A lysine on one helix of the bacterial sulfur reduction protein DsrE is the most distinctive residue of this site. The starting antibody Fv meets it with both chains, laying hydrophobic side chains against it and pairing its charge with an aspartate.

The target sequence is: MKLGIILQSNNPEHIWNALRLAITSLKAEHFVTIFLMNEGVEVDTIDDTEDFDISKKLEKYKQLDGKIFACGTCLKVRGKAKVESCPTSSMEELLKMIEESDKVLVFS

The starting Fv is: VH: EVQLVQSGAEVKKPGESLKISCKGSGYTFTEYLIGWVRQMPGKGLEWMGMIFPYKSVTRYSEKFKVQVTISADKSISTAYLQWSSLKASDTAMYYCARPDDDTKEYKSYWGQGTLVTVSS VL: DIVMTQTPLSLSVTPGQPASISCRSSQSLTSDKGYAFLHWYLQKPGQSPQLLIYEGSNRASGVPDRFSGSGSGTDFTLKISRVEAEDVGVYYCMQEDKIRYTFGQGTKVEIK

The predicted pose of the binder on its target:
């Protein structure tokens, strides 16, 4: 199955659970694409906590060949040049992800 | 407490089939991979392969992929390592392991081992 | 599969002296952010393997601080600053890149 995840939140627990689902899905041999938009483009600025090891989960997701993209316009609005180690992308690429996915989930 | 409990020692003849077991408890069995490790007498550890029980996704090291079958029964939280036709060279200690943890601190859990002896 | 090579394959150490074990992989085990997919295990005589060091340099719970791990890329080192009698056994490095697990050959540590 191809799973698309739209991550719109900078809330640590929302990001952590989105990454946990994404990692589990890759372990089950599904394809996963995460698209960061709105506050989600801040994912690389969020500190790990005792409960939410976001940086570790993100590295694991990438190590399993998970795909992740960031909304370019959302970055510009925030004065942010890029998301660390994450390609900047567009609404055309988001639409492509939606069209190609079997399921699309939104974390906000 | 996470525990992996393996089936007892086996003494077999060449050509016989065998299925050994590893029962997981103290956690949600389907959420973690279970791997199998061989240790031949006086030798080192060799990773054989793993199963992710949720969808029975298996991955074998190249050396073992035609020699054994890894499976699981989710209803009893048990993983299996199986031979259709044992050889004397299959004489070894076999461990099951859960080497990954979905927590910040990496944790690794191992079964007690199952000694398999194959002799004519 | 990724090949893991340990050196030395055996050590005989006077109690209280340091020991150093090297592990080399055929491919890099370090992520872009420096995260290491490399772990160290100790198998004491007659026991199942137990985790010592995870992710290159982090001591597992209950492991004394005389054990340390270091390295990146393809080269990793386990050090014991002062070898004690309970440290006897076989030490293994293990890689977990992309859920493909491989052990090194093992390093037997014994007391002179």
């Amino acid at each position: 199955m191809k799973l698309g995840i739209i991550l719109q939140s900078n809330n640590p627990e929302h990001i952590w659970n989105a990454l946990r689902l994404a990692i589990t899905s890759l372990k089950a041999e599904h394809f996963v694409t995460i698209f960061l938009m709105n506050e989600g483009v801040e994912v690389d600025t969020i500190d790990d906590t005792e409960d939410f090891d976001i940086s570790k989960k993100l590295e694991k997701y990438k190590q399993l060949d998970g795909k992740i993209f960031a909304c370019g316009t959302c970055l510009k609005v925030r004065g942010k040049a890029k998301v660390e180690s994450c390609p900047t992308s567009s609404m055309e690429e988001l639409l492509k992800m939606i069209e190609e996915s079997d399921k699309v989930l939104v974390f906000s | 407490e996470v525990q992996l409990v393996q089936s007892g020692a086996e003494v077999k003849k060449p050509g016989e089939s065998l299925k050994i077991s590893c029962k997981g408890s103290g956690y949600t069995f389907t959420e973690y991979l279970i791997g199998w490790v061989r240790q031949m007498p006086g030798k080192g550890l060799e990773w054989m392969g793993m199963i992710f029980p949720y969808k029975s996704v298996t991955r074998y090291s190249e050396k073992f992929k035609v020699q054994v079958t890894i499976s699981a029964d989710k209803s009893i939280s048990t993983a299996y390592l199986q031979w259709s036709s044992l050889k004397a060279s299959d004489t070894a200690m076999y461990y099951c392991a859960r080497p990954d943890d979905d927590t910040k601190e990496y944790k690794s859990y191992w079964g007690q081992g199952t000694l398999v002896t194959v002799s004519s | 599969d990724i090949v893991m090579t340990q050196t030395p394959l055996s050590l005989s150490v006077t109690p209280g002296q340091p020991a150093s074990i090297s592990c080399r992989s055929s491919q890099s085990l370090t992520s872009d952010k420096g995260y290491a997919f490399l772990h160290w295990y100790l198998q004491k005589p007659g026991q199942s393997p137990q985790l010592l060091i995870y992710e290159g340099s982090n001591r597992a719970s209950g492991v004394p601080d005389r054990f340390s791990g270091s390295g990146s890329g393809t080269d990793f080192t386990l050090k014991i600053s002062r070898v004690e009698a309970e440290d006897v056994g076989v030490y293994y490095c293990m890689q977990e890149d992309k859920i493909r697990y491989t052990f090194g050959q093992g390093t037997k540590v014994e007391i002179k």

Every structure and every shift in binding described here is a computational prediction, not an experimental observation. Binder residues carry H: for the heavy chain or L: for the light chain, while target residues, such as that lysine, Lys27, have no prefix. Numbering runs sequentially along each chain and follows no antibody scheme. Each mutant is made from, and compared with, the best design so far, called the parent.

H:R59T, in CDR-H2, scores below the parent. The arginine only grazes Leu26, Lys27 and Glu29, at the end of the helix. Threonine is much shorter and uncharged, but the mutant cannot be placed reliably on the target, so its contacts offer no explanation.

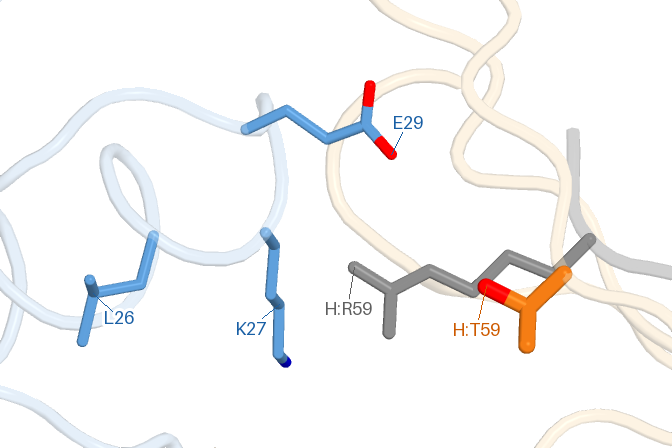
H:R59T is shown with the old side chain in gray, the new one in orange, and target residues Leu26, Lys27 and Glu29 in blue. These views use one predicted model apiece and draw its polar contacts as dashes; some don't hold up in repeat predictions, and the text doesn't count them.

H:Y54A, in the same loop, is a poorer predicted binder. The tyrosine has no consistent contact with the target, and the alanine mutant yields no trustworthy bound structure. The ring may support the shape of the loop, though that is conjecture.

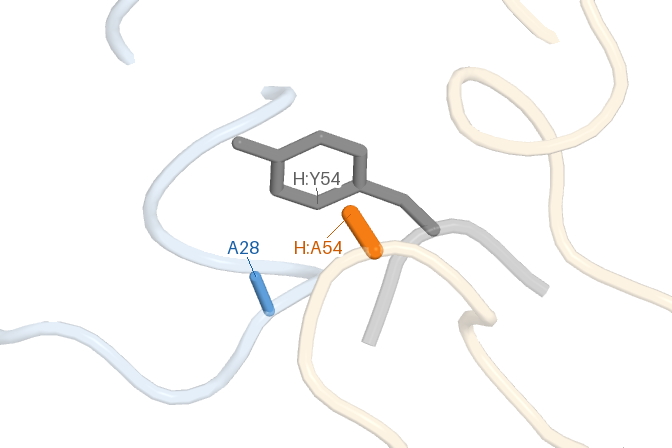
H:Y54A is shown near target Ala28.

L:Y35W, in CDR-L1, scores about level with the parent and is not kept. Tyrosine rests against Lys56, and the larger tryptophan reaches Glu59 as well. Meanwhile L:Lys33 loses its salt bridge to Glu84, so the added packing and the lost charge pair may cancel.

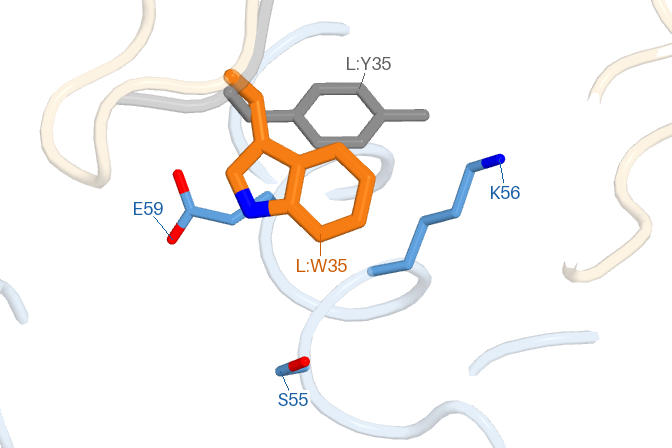
L:Y35W is shown with target Ser55, Lys56 and Glu59.

H:R59E reverses a charge and leaves predicted binding about the same, so the arginine stays. Its glancing contacts give way to a carboxylate close to the like charge of Glu29, and L:Asp97 loses its hydrogen bond to Gln63. Both look unfavorable, and the contacts do not explain why glutamate is tolerated when threonine is not.

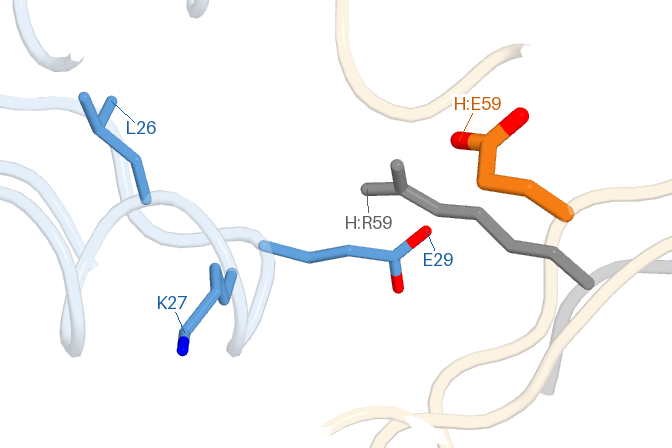
H:R59E is shown with target Leu26, Lys27 and Glu29.

With L:K98S, in CDR-L3, the design falls below the parent. The lysine lies against Asp65 and forms a salt bridge with it. Serine has neither the reach nor the charge to do the same, which is a plausible cause, although there is no dependable model of the mutant complex to confirm it.

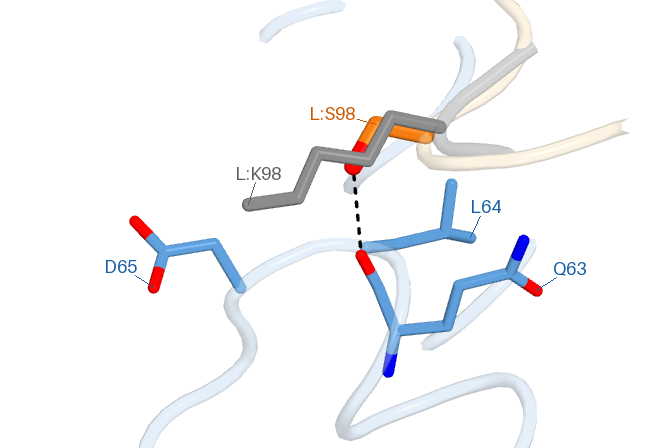
L:K98S is shown with target Gln63, Leu64 and Asp65.

H:K55N, in CDR-H2, is a far better predicted binder and becomes the parent. Lysine merely brushes Ala28, whereas asparagine settles against it and hydrogen bonds to its backbone. Ala28 ends a helix, where backbone carbonyls commonly lack partners. A short, neutral amide is well suited to supplying one, and that probably underlies the gain.

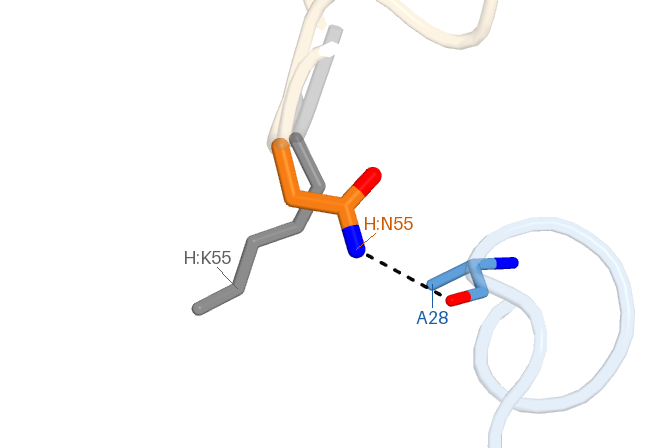
H:K55N is shown beside target Ala28.

H:F52V, also in CDR-H2, scores far below this new parent. The phenylalanine ring spans Thr24, Lys27 and Ala28, but valine reaches only Ala28. Neighbors suffer too: H:Leu33 comes off Lys27, H:Asn55 no longer rests on Ala28, and H:Arg59 loses a hydrogen bond that it makes in this parent to the Leu26 backbone. The ring seems both to cover the helix and to position the residues around it.

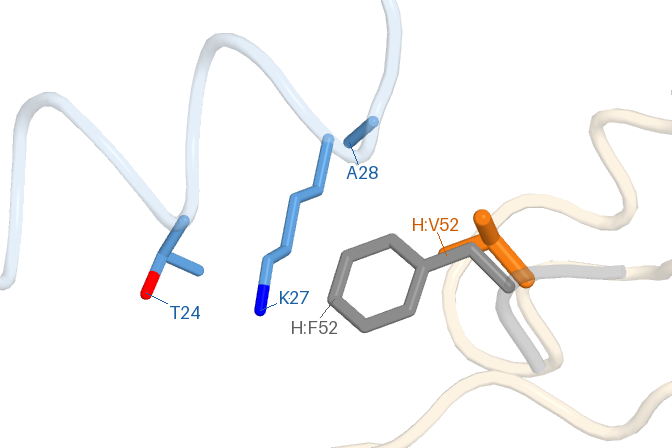
H:F52V is shown with target Thr24, Lys27 and Ala28.

H:F52L gives a poorer predicted binder. Like valine, leucine keeps only the Ala28 contact and costs H:Asn55 its packing, but the other neighbors hold on, which may explain the milder penalty. Together the two mutants suggest that hydrophobicity alone is insufficient here and that the breadth of an aromatic ring matters.

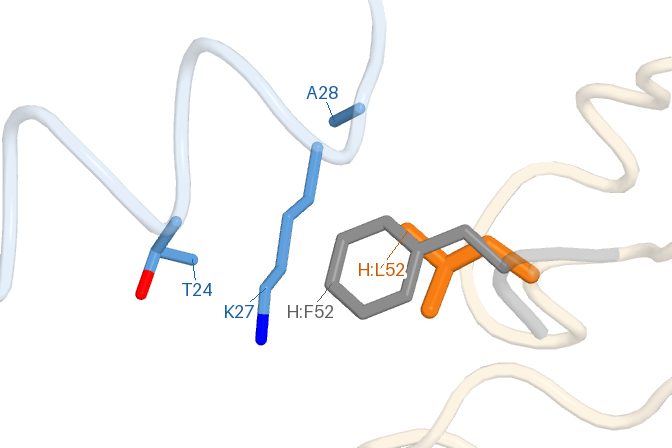
H:F52L is shown against target Thr24, Lys27 and Ala28.

L:E55W, in CDR-L2, roughly ties with the parent and is not carried forward. The glutamate forms a salt bridge with Lys56, while tryptophan packs against that lysine instead. Elsewhere, the backbone of H:Glu31 gains a hydrogen bond to Lys27 and that of H:Lys104 loses one to Lys56. Lysine offers both a charged tip and a hydrocarbon stem, and either kind of contact appears to serve here.

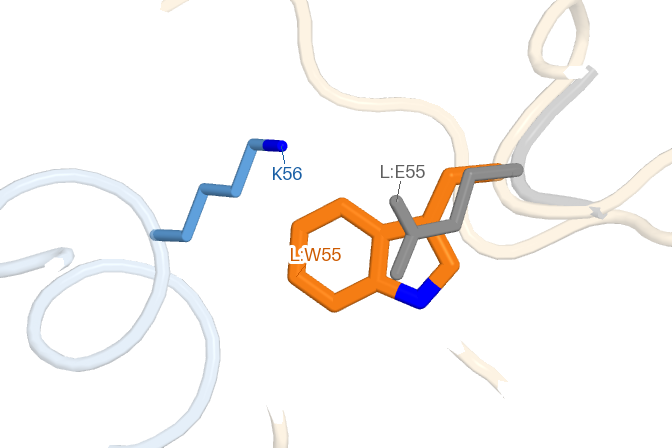
L:E55W is shown beside target Lys56.

L:S31T, in CDR-L1, makes no clear difference to predicted binding, and the serine is retained. Both side chains touch Glu59 and hydrogen bond to it, as their shared hydroxyl would suggest. A hydrogen bond from the L:Asp32 backbone to Glu59 disappears without evident cost.

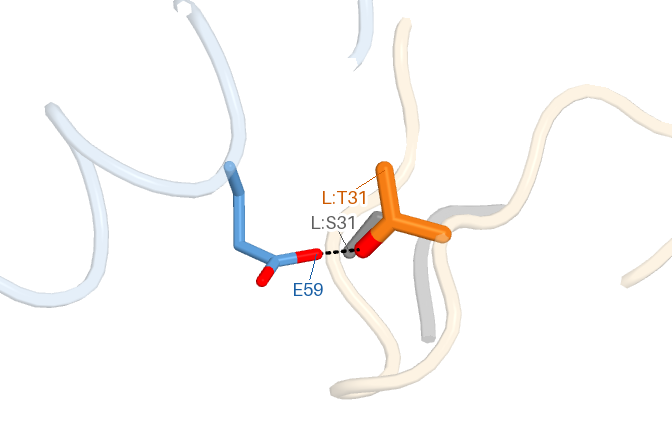
L:S31T is shown beside target Glu59.

The CDR-H3 mutant H:D102G scores below the parent. Here the aspartate pairs with Lys27, and its backbone hydrogen bonds to Lys57, whereas glycine only skims Asp53 and Lys56. H:Lys104 picks up packing with Asp51 but loses its bond to Lys56, while H:Leu33 leaves Lys27 and L:Tyr35 leaves Ser55. Removing an acid among lysines is probably costly, and glycine may also loosen the loop.

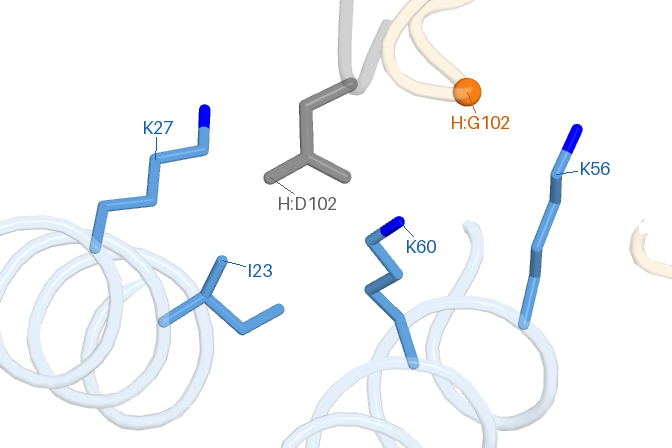
H:D102G is shown with target Ile23, Lys27, Lys56 and Lys60.

L:I99W, in CDR-L3, scores above the parent and is carried forward alongside H:K55N. Isoleucine touches Lys27 and Leu64, and tryptophan keeps both while extending to Ile23 and Leu26. Next door, L:Lys98 gains packing against Leu64. The indole appears to cover a hydrophobic patch between helices more fully, enough to outweigh H:Phe52 losing Thr24 and the L:Glu96 backbone losing its hydrogen bond to Gln63.

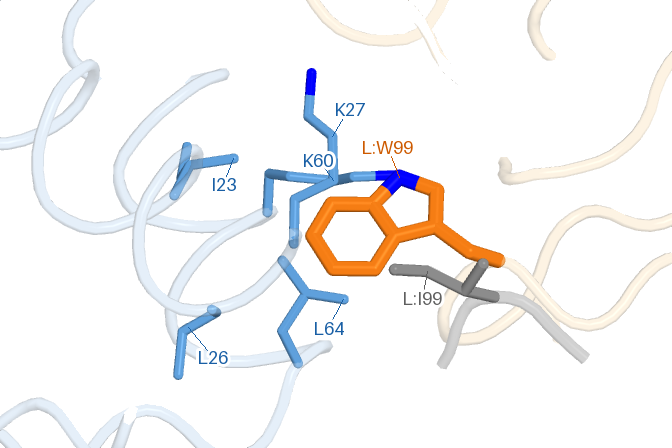
L:I99W is shown with target Ile23, Leu26, Lys27, Lys60 and Leu64.

H:R59K is a poorer predicted binder. In the current parent the arginine is closely engaged: it hydrogen bonds to the backbones of Leu26 and Lys27, lies along Glu29 and forms a salt bridge with it. Lysine preserves only the salt bridge. Elsewhere, packing against Lys60 passes from L:Phe37 to L:Trp99. Charge alone seems insufficient, perhaps because the flat guanidinium group can serve several spread-out acceptors that an amine cannot span.

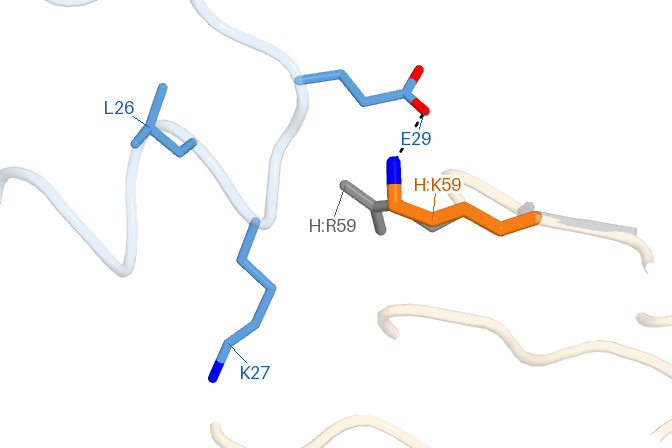
H:R59K is shown with target Leu26, Lys27 and Glu29.

H:L33W, in CDR-H1, lands far below the parent. Leucine and tryptophan both rest on Lys27, so the visible differences lie elsewhere. H:Arg59 loses its hydrogen bonds to the Leu26 and Lys27 backbones, and H:Lys104 loses its bond to the Glu50 backbone. New contacts, from H:Asp100 to Lys27, H:Lys104 to Asp53 and L:Glu96 to Gln63, do not compensate. The likely reading is that extra bulk in an already occupied spot displaces the surrounding loops.

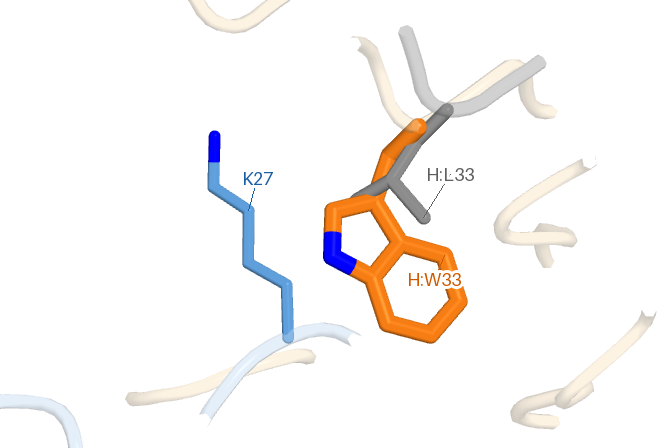
H:L33W is shown beside target Lys27.

Making L:W99L produces a poorer predicted binder. Leucine holds Lys27 and Leu64, as isoleucine does, but gives up Ile23 and Leu26, and L:Lys98 slips off Leu64. There are gains: H:Phe52 recovers Thr24, L:Lys33 touches Glu84, L:Tyr35 hydrogen bonds to Ser55, and L:Asp32 escapes the like charge of Glu59. That the mutant still falls short supports the idea that tryptophan's wider coverage is what counts.

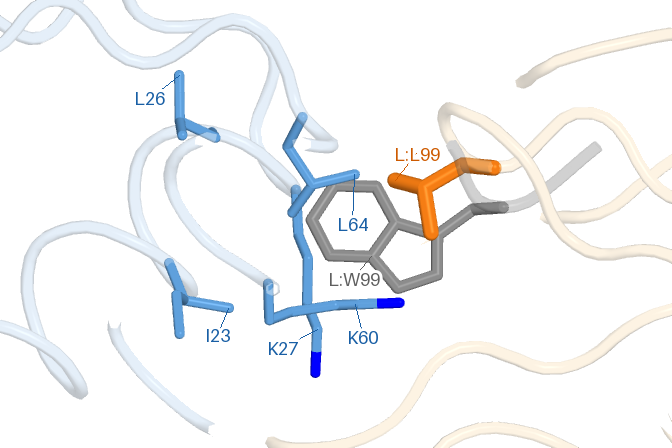
L:W99L is shown with target Ile23, Leu26, Lys27, Lys60 and Leu64.

H:R59Q scores below the parent. Glutamine makes only faint contact with Glu29, giving up the salt bridge and the backbone hydrogen bonds, while H:Lys104 gains packing with Asp53. As with lysine, the loss of arginine's network is the probable cause. The tolerated glutamate belongs to the starting background, where that network is absent, so the cost of replacing this residue may depend on the parent.

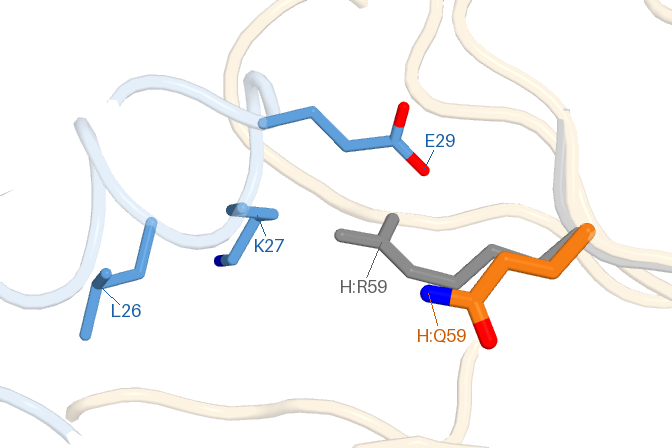
H:R59Q is shown with target Leu26, Lys27 and Glu29.

H:D101W, in CDR-H3, is a poorer predicted binder. The aspartate forms a salt bridge with Lys27, whereas tryptophan makes just a passing contact with Lys56. The loop finds other partners, with H:Lys104 moving its hydrogen bond from the Glu50 backbone to that of Asp51 and H:Tyr106 bonding to Lys56. These apparently cannot replace the charge pair.

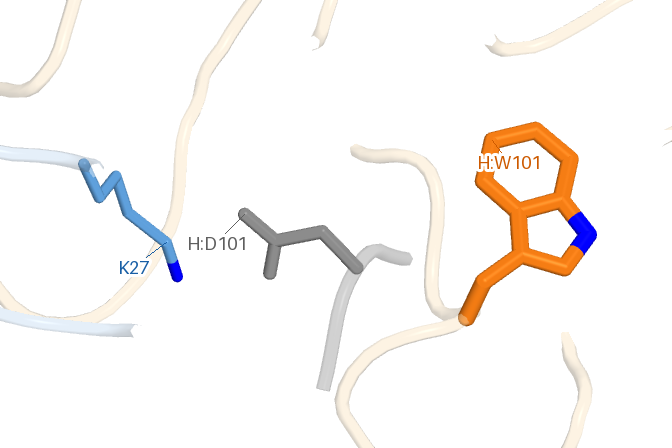
H:D101W is shown near target Lys27.

The best design of the series combines H:K55N and L:I99W. It is a far better predicted binder than the starting Fv, and its interface is modelled with moderate confidence.

Its sequence is: VH: EVQLVQSGAEVKKPGESLKISCKGSGYTFTEYLIGWVRQMPGKGLEWMGMIFPYNSVTRYSEKFKVQVTISADKSISTAYLQWSSLKASDTAMYYCARPDDDTKEYKSYWGQGTLVTVSS VL: DIVMTQTPLSLSVTPGQPASISCRSSQSLTSDKGYAFLHWYLQKPGQSPQLLIYEGSNRASGVPDRFSGSGSGTDFTLKISRVEAEDVGVYYCMQEDKWRYTFGQGTKVEIK

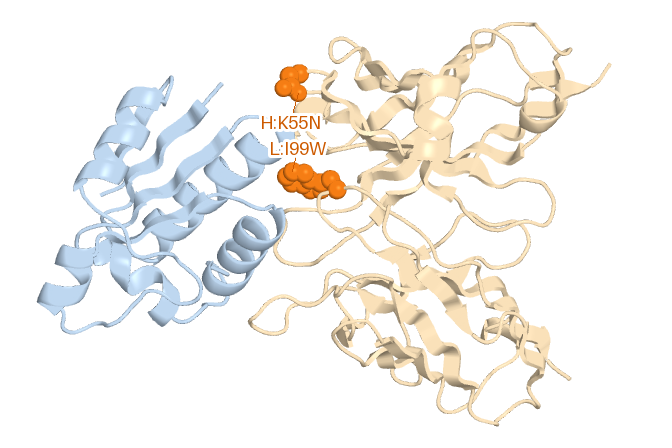
The whole final complex is shown with the target in pale blue, the binder in pale orange, and the changed side chains H:Asn55 and L:Trp99 as orange spheres.

The predictions favor a binder that surrounds Lys27 and satisfies the end of its helix. For packing, they prefer an aromatic ring at H:52, a large indole at L:99 that reaches Ile23 and Leu26, and a moderately sized leucine at H:33. For hydrogen bonds to the target backbone, they prefer a short amide at H:55 and, alongside it, arginine at H:59, which also pairs with Glu29. Complementary charges complete the site, with acids at H:101 and H:102 facing Lys27 and Lys57, and lysine at L:98 facing Asp65. H:Tyr54 is worth keeping, although its role is unexplained.

The changes tried at L:31, L:35 and L:55, around Lys56 and Glu59, are tolerated without predicted benefit. What the predictions disfavor is shrinking the rings at H:52 or L:99, removing the charges at H:101, H:102 or L:98, replacing an engaged H:Arg59 even with lysine, and crowding Lys27 with tryptophan at H:33.